# Side-chain changes in a nanobody against a HEPN domain protein

## The target and its site

The target was a HEPN domain-containing protein from Actinomycetota, and the sequence used may be only one domain of it.

Target sequence: MSWAPGREAILGMIERHHLVIVVASSDLARSLLAQADEALETASEAALAERWYSAYANLWDGVRKALSALLQAQGLRPTRTGGHLAVEQAAVAQFTGSMGVLLRPVPRMRSTRNDAEYPDPDTQMQPARVLADLGMARDLVEACGKVLPHLTVFQR

The binder was a nanobody (VHH) of 121 residues, numbered here sequentially rather than by an antibody scheme.

Starting nanobody: QVQLVESGGGLVQAGGSLRLSCAASGFTISKANAYWYRQAPGKEREWVAAINKEGDRKRYADSVKGRFTISRDNAKNTVYLQMNSLKPEDTAVYYCNVFRRRASSSRYFYWGQGTQVTVSA

Predicted complex (target, then binder):
Amino acid sequence: MSWAPGREAILGMIERHHLVIVVASSDLARSLLAQADEALETASEAALAERWYSAYANLWDGVRKALSALLQAQGLRPTRTGGHLAVEQAAVAQFTGSMGVLLRPVPRMRSTRNDAEYPDPDTQMQPARVLADLGMARDLVEACGKVLPHLTVFQR
Amino acid sequence: QVQLVESGGGLVQAGGSLRLSCAASGFTISKANAYWYRQAPGKEREWVAAINKEGDRKRYADSVKGRFTISRDNAKNTVYLQMNSLKPEDTAVYYCNVFRRRASSSRYFYWGQGTQVTVSA
């Protein structure tokens, strides 16, 4: 197939140098997914030890790595300019039809992670938010694992 | 085939008690942290309780603290939620969740199908 869902959006990101085409690697993609699983396990342990900010940082790392795994299987990678947002935008553009419900919280999760990085005295990480988002992150990482074997290399 | 099966739900009067069970089959639960979540109609799924794999760390949502107790019996491959002093706002479908182990070419979500708890005034 010469196109995929979100093709025009992906081409636009490449044109703006937010994404680049690289050699696709299913091995690297599977490694990223394994690292996502490990990050979620670390988040779980941190949360049960009441280390809420550390738990959220690891939770977000897991989400980001799982989405990056999908892109790596397609031969796509974010540039420094594109950063984490390019990964998120590329995933939304391509996978909303298959896992849009699971992708919907991702922008809020990124924002929650950013707030934790630069804490305001008037905002605190809520334990219930951490554990609710851990559940959503697990669902998203599993969905990425189910999609991964069906991805094809992105073609211009 | 891996499964989690929740049981023990039902209809109970306010102030009553129920004990939910989450039995695992096809994998060993003893190496996994476990969680209870609930979802009322039209609401987002919310976290209720968590227990680590060793069983010595337990966490509860503020809305259930002091009323609910999570526990595990690794010999029976089962996690429990003892719910006391039940209130109408505890009405929901309850789900258990455990850390899923990555398999080689497939991955497993460990959510059960849920068990309905209904608390009448």

The site lay mainly on two helical stretches of the target, roughly Arg30 to Ala49 and Pro127 to Gly145. It was rich in acidic residues, interspersed with leucines, alanines and arginines. All structures and binding outcomes described here came from a model, and none was measured.

Each round altered the template, meaning the best design up to that point, and was judged against it. Changes were carried forward only if the variant ranked higher.

## CDR2 and CDR3 along the edges of the site

Round 1 introduced K58T, and predicted binding was greatly reduced. The binder's Lys58, in CDR2, had made no consistent contact with the target, yet the variant could not be placed with confidence. The contacts did not explain this loss.

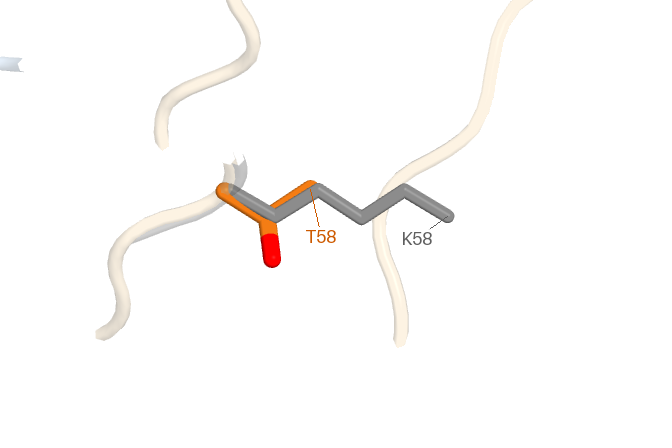
K58T, with no target residue near enough to draw; close-ups show the old side chain in gray, the new one in orange and target residues in blue. The close-ups each come from a single predicted structure, whose polar contacts are dashed; the text follows the consensus of the predictions, so the two can differ.

Round 2 combined N52L and R107V, and the variant ranked far lower. Asn52 in CDR2 had only grazed the target's Leu48, as had Arg107 in CDR3 with Asp37 and Glu142. No reliable complex emerged. Both changes replaced polar groups with hydrocarbon, perhaps a poor trade at a largely charged surface, but their effects could not be separated.

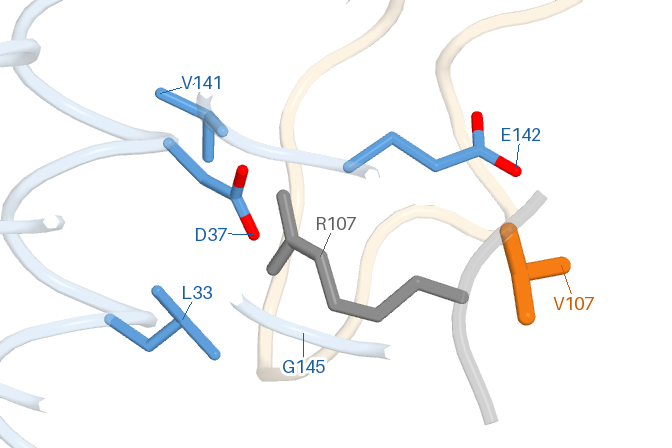
R107V near the target's Asp37 and Glu142, with the variant laid onto the earlier design's pose.

With F109D in round 3, the nanobody was much less likely to bind, by the model. Phe109 in CDR3 had rested against the target's Arg138 and Asp139, whereas the variant had no dependable pose. A carboxylate here was probably repelled by Asp139 and Glu142, despite the neighbouring arginine.

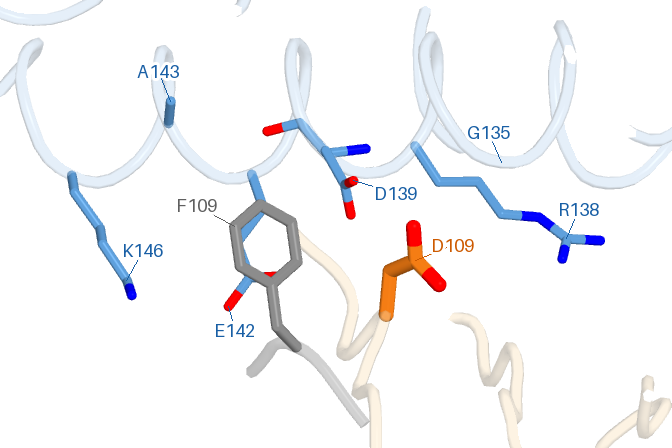
F109D beside the target's Arg138, Asp139 and Glu142.

Round 4 made three CDR3 changes, S105D, R107Q and Y108S, and predicted affinity increased. Position 105 had no stable contact before or after. Arg107 and Tyr108 had only brushed the target, but Gln107 lay against its Glu142, and Ser108 hydrogen bonded to Asp37 and, through the backbone, to Glu142. The binder's Phe99 and Phe109 also reached Asp37, and its Tyr37 reached Gly135. Smaller polar residues may have let the loop settle closer, although no single change could be credited. This variant became the template.

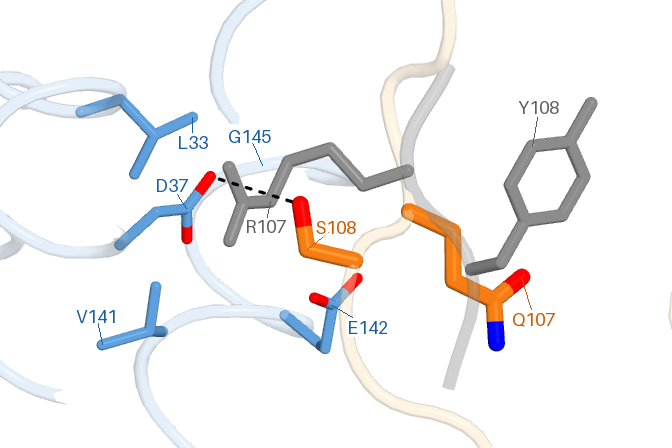
R107Q and Y108S near the target's Asp37, Val141 and Glu142.

## The aromatic centre of the interface

The pair Y35S and R57N, in round 5, was predicted to bind far more weakly. Tyr35 in CDR1 had bridged the two target helices, hydrogen bonding to Ser44 while lying against Leu131 and Arg138. Arg57 in CDR2 had covered the target's Ala49. The model could not position the variant reliably. Serine keeps a hydroxyl but lacks the ring and reach of tyrosine, making Y35S a plausible, though unisolated, cause.

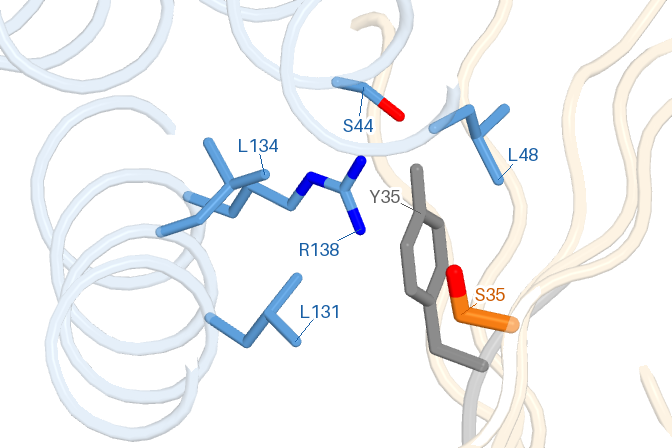
Y35S among the target's Ser44, Leu131 and Arg138.

Round 6 brought N52W, F99H and R101H together, and predicted binding was again sharply reduced. In CDR3, Phe99 had leaned on the target's Asp37 and Glu41, and Arg101 had lightly touched Glu38 and Glu41; Asn52 had skimmed Leu48. No trustworthy pose remained. Crowding by tryptophan, a more polar ring at 99 and weaker positive charge beside the glutamates could each have contributed.

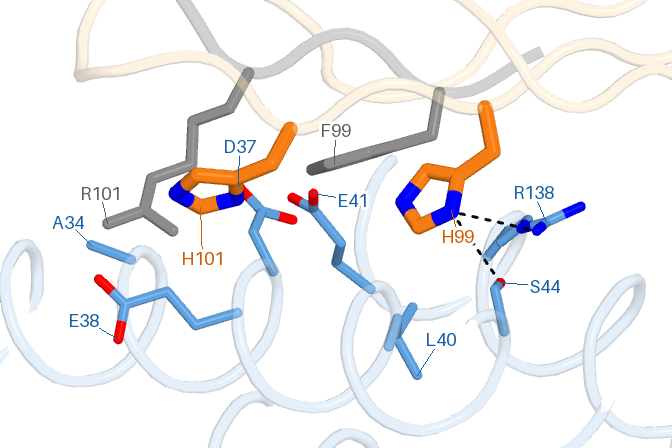
F99H and R101H facing the target's Asp37, Glu38 and Glu41.

## Position 109 and the surface around Glu142

F109R, in round 7, ranked far lower than the template. By this stage Phe109 contacted the target's Asp37, Leu40, Arg138, Val141 and Glu142, with a backbone hydrogen bond to the last. In the variant, Arg109 lay near the like-charged Lys146 of the target. The binder's Phe99 left Asp37 for Leu40, Ser44 and Leu134, while its Tyr35 lost packing on Arg138 and its Asn97 lost a hydrogen bond to the same residue. Arginine might seem suited to an acidic patch, but this one was flanked by basic residues, and the long cation appeared to disturb the interface.

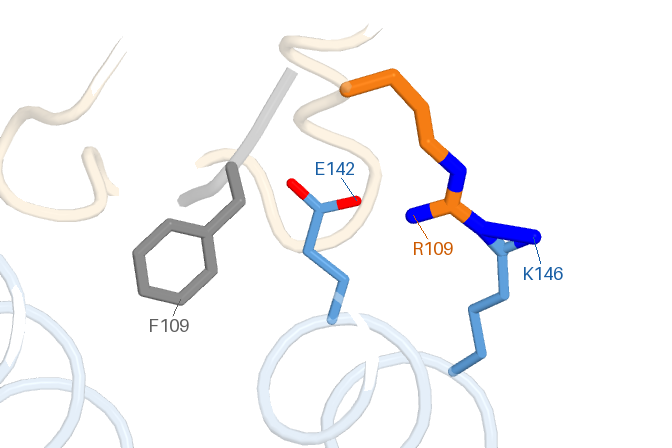
F109R with the target's Glu142 and Lys146, with the old binder laid onto the new pose.

In round 8, A50Y, S108M and F109E greatly decreased predicted affinity and left the binding mode uncertain. Ala50 in CDR2 had sat just within reach of the target's Leu48, where tyrosine may have been too large. Methionine could not reproduce the hydroxyl of Ser108, which had bonded to the target's Asp37, and glutamate replaced the broad contacts of Phe109 with a charge beside Asp139 and Glu142. The result agreed with F109D without isolating a cause.

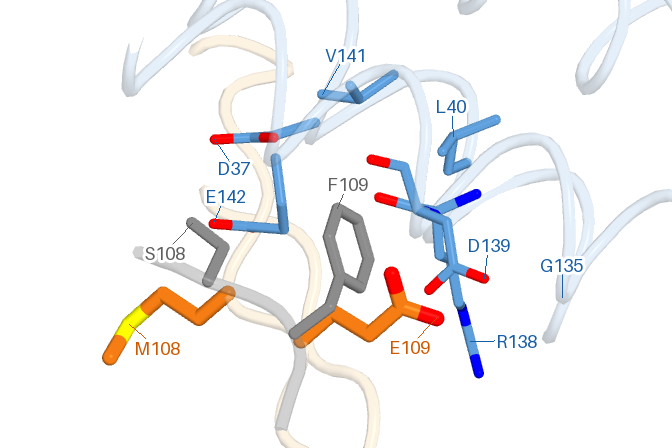
F109E and S108M near the target's Asp37, Asp139 and Glu142, with the variant laid onto the earlier design's pose.

Round 9 paired R59I with F109W, and the variant was predicted to bind more weakly. Ile59 in CDR2 still touched the target's Leu48 and Glu50, but lacked the arginine's salt bridge to Glu50 and hydrogen bond to the Leu48 backbone. Trp109, though larger than phenylalanine, retained only Leu40 and Arg138, and the backbone bonds from positions 108 and 109 to Glu142 disappeared. New hydrogen bonds, from the binder's Arg57 to the Leu48 backbone and from Gln107 to Glu142, apparently did not compensate.

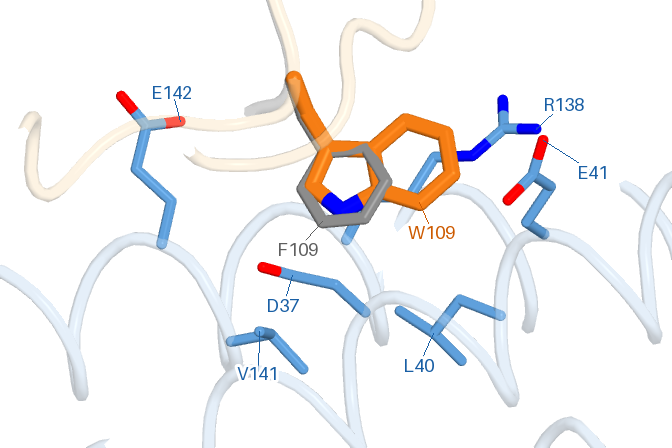
F109W near the target's Leu40, Arg138 and Glu142.

F109N alone, in round 10, improved predicted binding. Asn109 gave up the ring's contacts with the target's Asp37, Leu40 and Val141, but stayed against Arg138, kept the backbone bond to Glu142 and added a hydrogen bond to Asp139. The binder's Phe99 now reached Leu40 and Arg138, and its Arg101 reached Asp37. The gain came despite the loss of the binder's links from Asn33 to Ser44, Lys53 to Glu45 and Tyr37 to Gly135. Asparagine is almost the same shape as aspartate, so the contrast with round 3, albeit on a different template, suggested that a neutral hydrogen bond donor suited this spot. The change was carried forward.

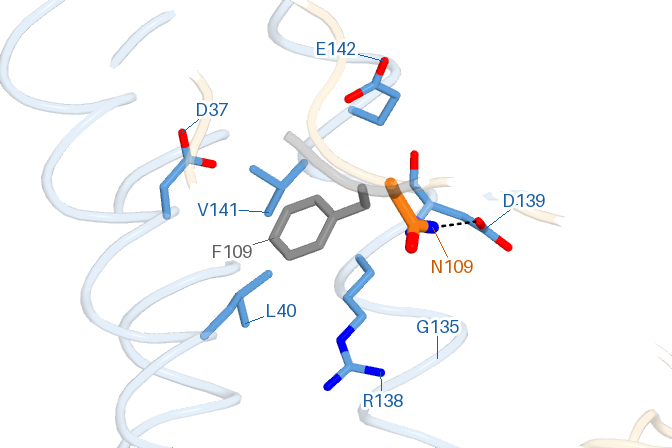
F109N beside the target's Arg138, Asp139 and Glu142.

## The outer parts of the loops

Predicted binding was essentially unchanged by R57T, K58T and S104G in round 11, so the template stayed. Thr57 exchanged the arginine's contact with the target's Ala49 for a faint one with Leu48, while positions 58 and 104 formed no lasting contact. Arg57 thus seemed dispensable. K58T was tolerated here, unlike in round 1, so its effect apparently depended on the surrounding sequence.

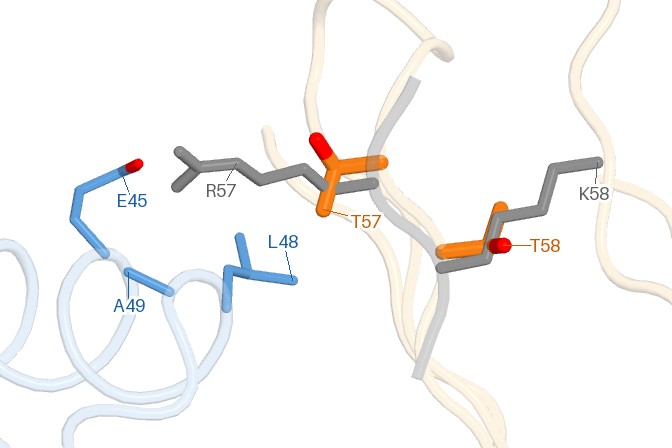
R57T and K58T near the target's Leu48 and Ala49.

Round 12 made the single change A103V, which ranked about level with the template and was not kept. Neither side chain at this CDR3 position engaged the target steadily, so the extra hydrocarbon presumably had nothing to rest on.

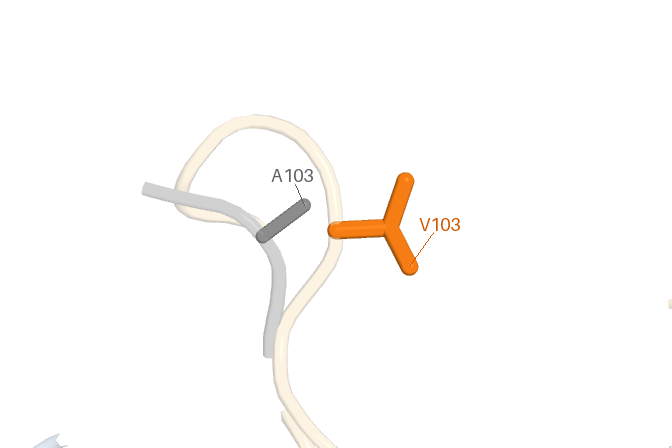
A103V, with no target residue close enough to be drawn.

After N52Y, S108D and N109Q in round 13, the model judged binding much less likely and offered no convincing complex. Ser108 had held the target's Glu142 by hydrogen bonds, and an aspartate there would probably repel it. Glutamine may have been too long to reproduce the bond from Asn109 to Asp139, and tyrosine added bulk where Asn52 had just reached Leu48. Every larger residue tried at 52 had accompanied a steep predicted loss, but never as the only change.

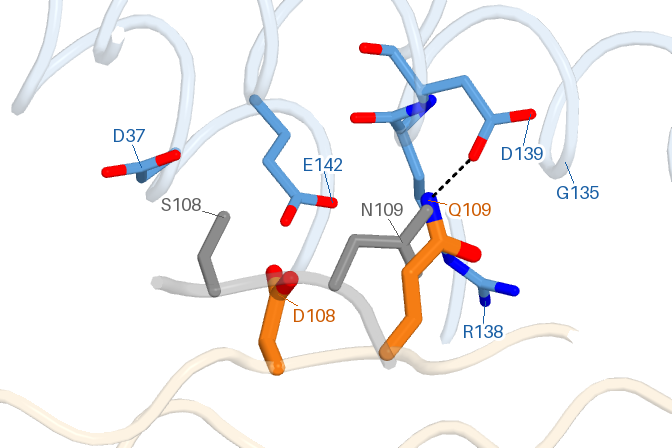
N109Q and S108D near the target's Asp139 and Glu142.

Round 14 combined A32L in CDR1 with S104G in CDR3, and the variant was predicted to bind more tightly. Neither position made steady contact before or after. However, the binder's Asn33 regained its hydrogen bond to the target's Ser44, Lys53 recovered its salt bridge to Glu45, and Asn109 settled against Glu142. The effect was presumably indirect, through loop shape. S104G had been part of the neutral round 11, which hinted at a role for Leu32 without proving it. Both changes entered the template.

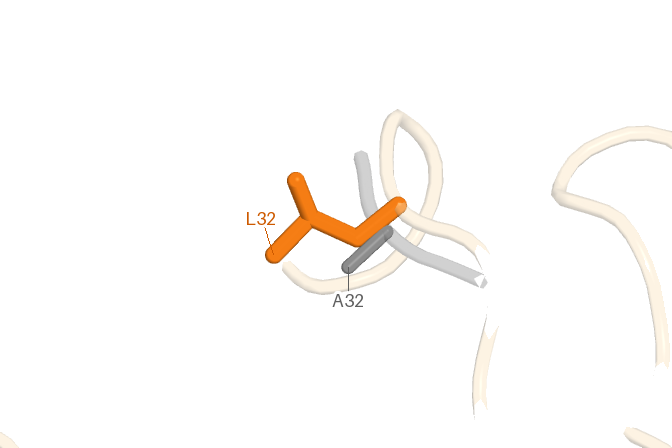
A32L, with no target residue within drawing distance.

## Position 99 between the helices

A50E, R59Y and F99R, in round 15, ranked far lower, and the variant could not be docked with confidence. Phe99 had lain against the target's Asp37, Leu40 and Arg138, so an arginine would have faced a like charge and a hydrophobic side chain. Tyr59 could not keep the salt bridge to the target's Glu50, and the binder's new Glu50 put a charge beside Leu48. Any of these could have been costly.

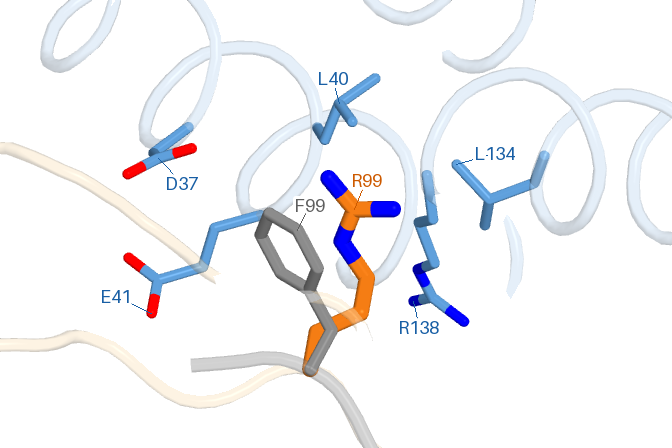
F99R among the target's Asp37, Leu40 and Arg138, with the variant laid onto the earlier design's pose.

In round 16, A50T, F99L and Q107N caused a large decrease in predicted affinity. Leu99 kept the target's Arg138 but lost Asp37 and Leu40. Asn107 left Glu142 and hydrogen bonded to Asp37 and Glu41. Thr50 and Asn52 now pressed on the target's Leu48, while the binder's Asn33 lost that contact, Lys53 lost its salt bridge and Arg57 left Ala49. The new contacts seemed to reflect a shifted, poorer fit, which could not be assigned to one change.

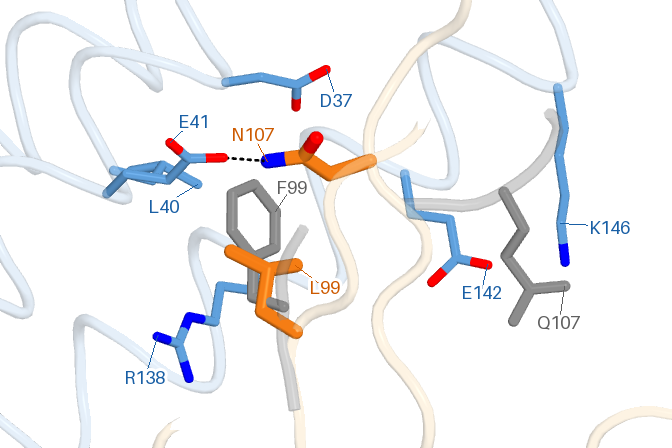
F99L and Q107N near the target's Asp37, Glu41, Arg138 and Glu142.

F99W, in round 17, left predicted binding about the same and was not adopted. Trp99 kept the target's Asp37 and Arg138 and traded Leu40 for Glu41. The binder's Arg59 lost its salt bridge to Glu50, Arg102 its backbone bond to Asp37, and Asn109 its packing on Glu142. A larger aromatic ring thus appeared to fit without offering a net benefit.

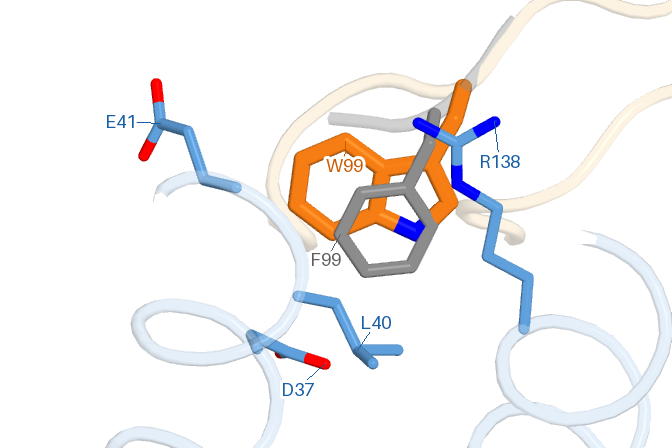
F99W among the target's Asp37, Leu40, Glu41 and Arg138.

## The assembled interface

The best design was that of round 14, carrying A32L, S104G, S105D, R107Q, Y108S and F109N. It ranked far higher than the starting nanobody, and its interface was predicted with confidence.

Final nanobody: QVQLVESGGGLVQAGGSLRLSCAASGFTISKLNAYWYRQAPGKEREWVAAINKEGDRKRYADSVKGRFTISRDNAKNTVYLQMNSLKPEDTAVYYCNVFRRRAGDSQSNYWGQGTQVTVSA

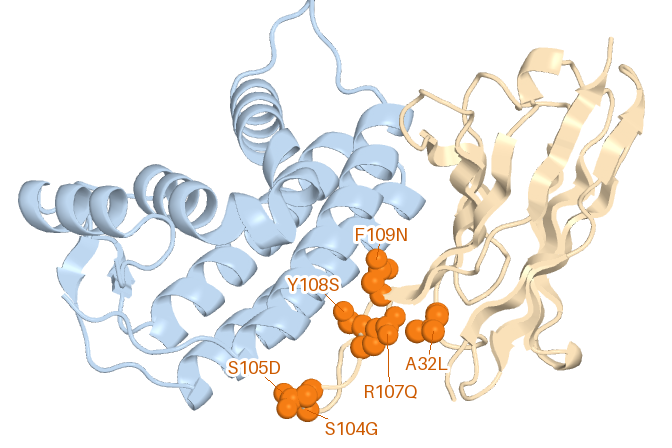
The whole final complex, with the target in pale blue, the binder in pale orange and side chains that differ from the start as orange spheres.

## What the target wants from a binder

The predictions favoured an aromatic centre with polar edges. The binder's Tyr35 spanned the target's Ser44, Leu131 and Arg138, and position 99 suited phenylalanine or tryptophan against Asp37 and Arg138. Asn33 and Asn97 added hydrogen bonds, while framework residues Tyr37 and Trp47 covered Leu131 and Trp111 bonded to Asp139, although these five were never varied.

Positive charge was accommodated where it met a carboxylate: the binder's Arg45 with the target's Asp139, Lys53 with Glu45, Arg59 with Glu50, Arg101 with Glu41, and Arg102 with Asp37 and Glu142. Along the target's Asp139 and Glu142, however, the model preferred neutral polar residues, namely Gln107, Ser108 and, on the clearest evidence, Asn109.

The predictions argued most directly against a charge of either sign at position 109. More tentatively, since the changes came in groups, they disfavoured enlarging positions 50, 52 or 108, removing the ring at 35 or the arginine at 59, and putting leucine, histidine or arginine at 99.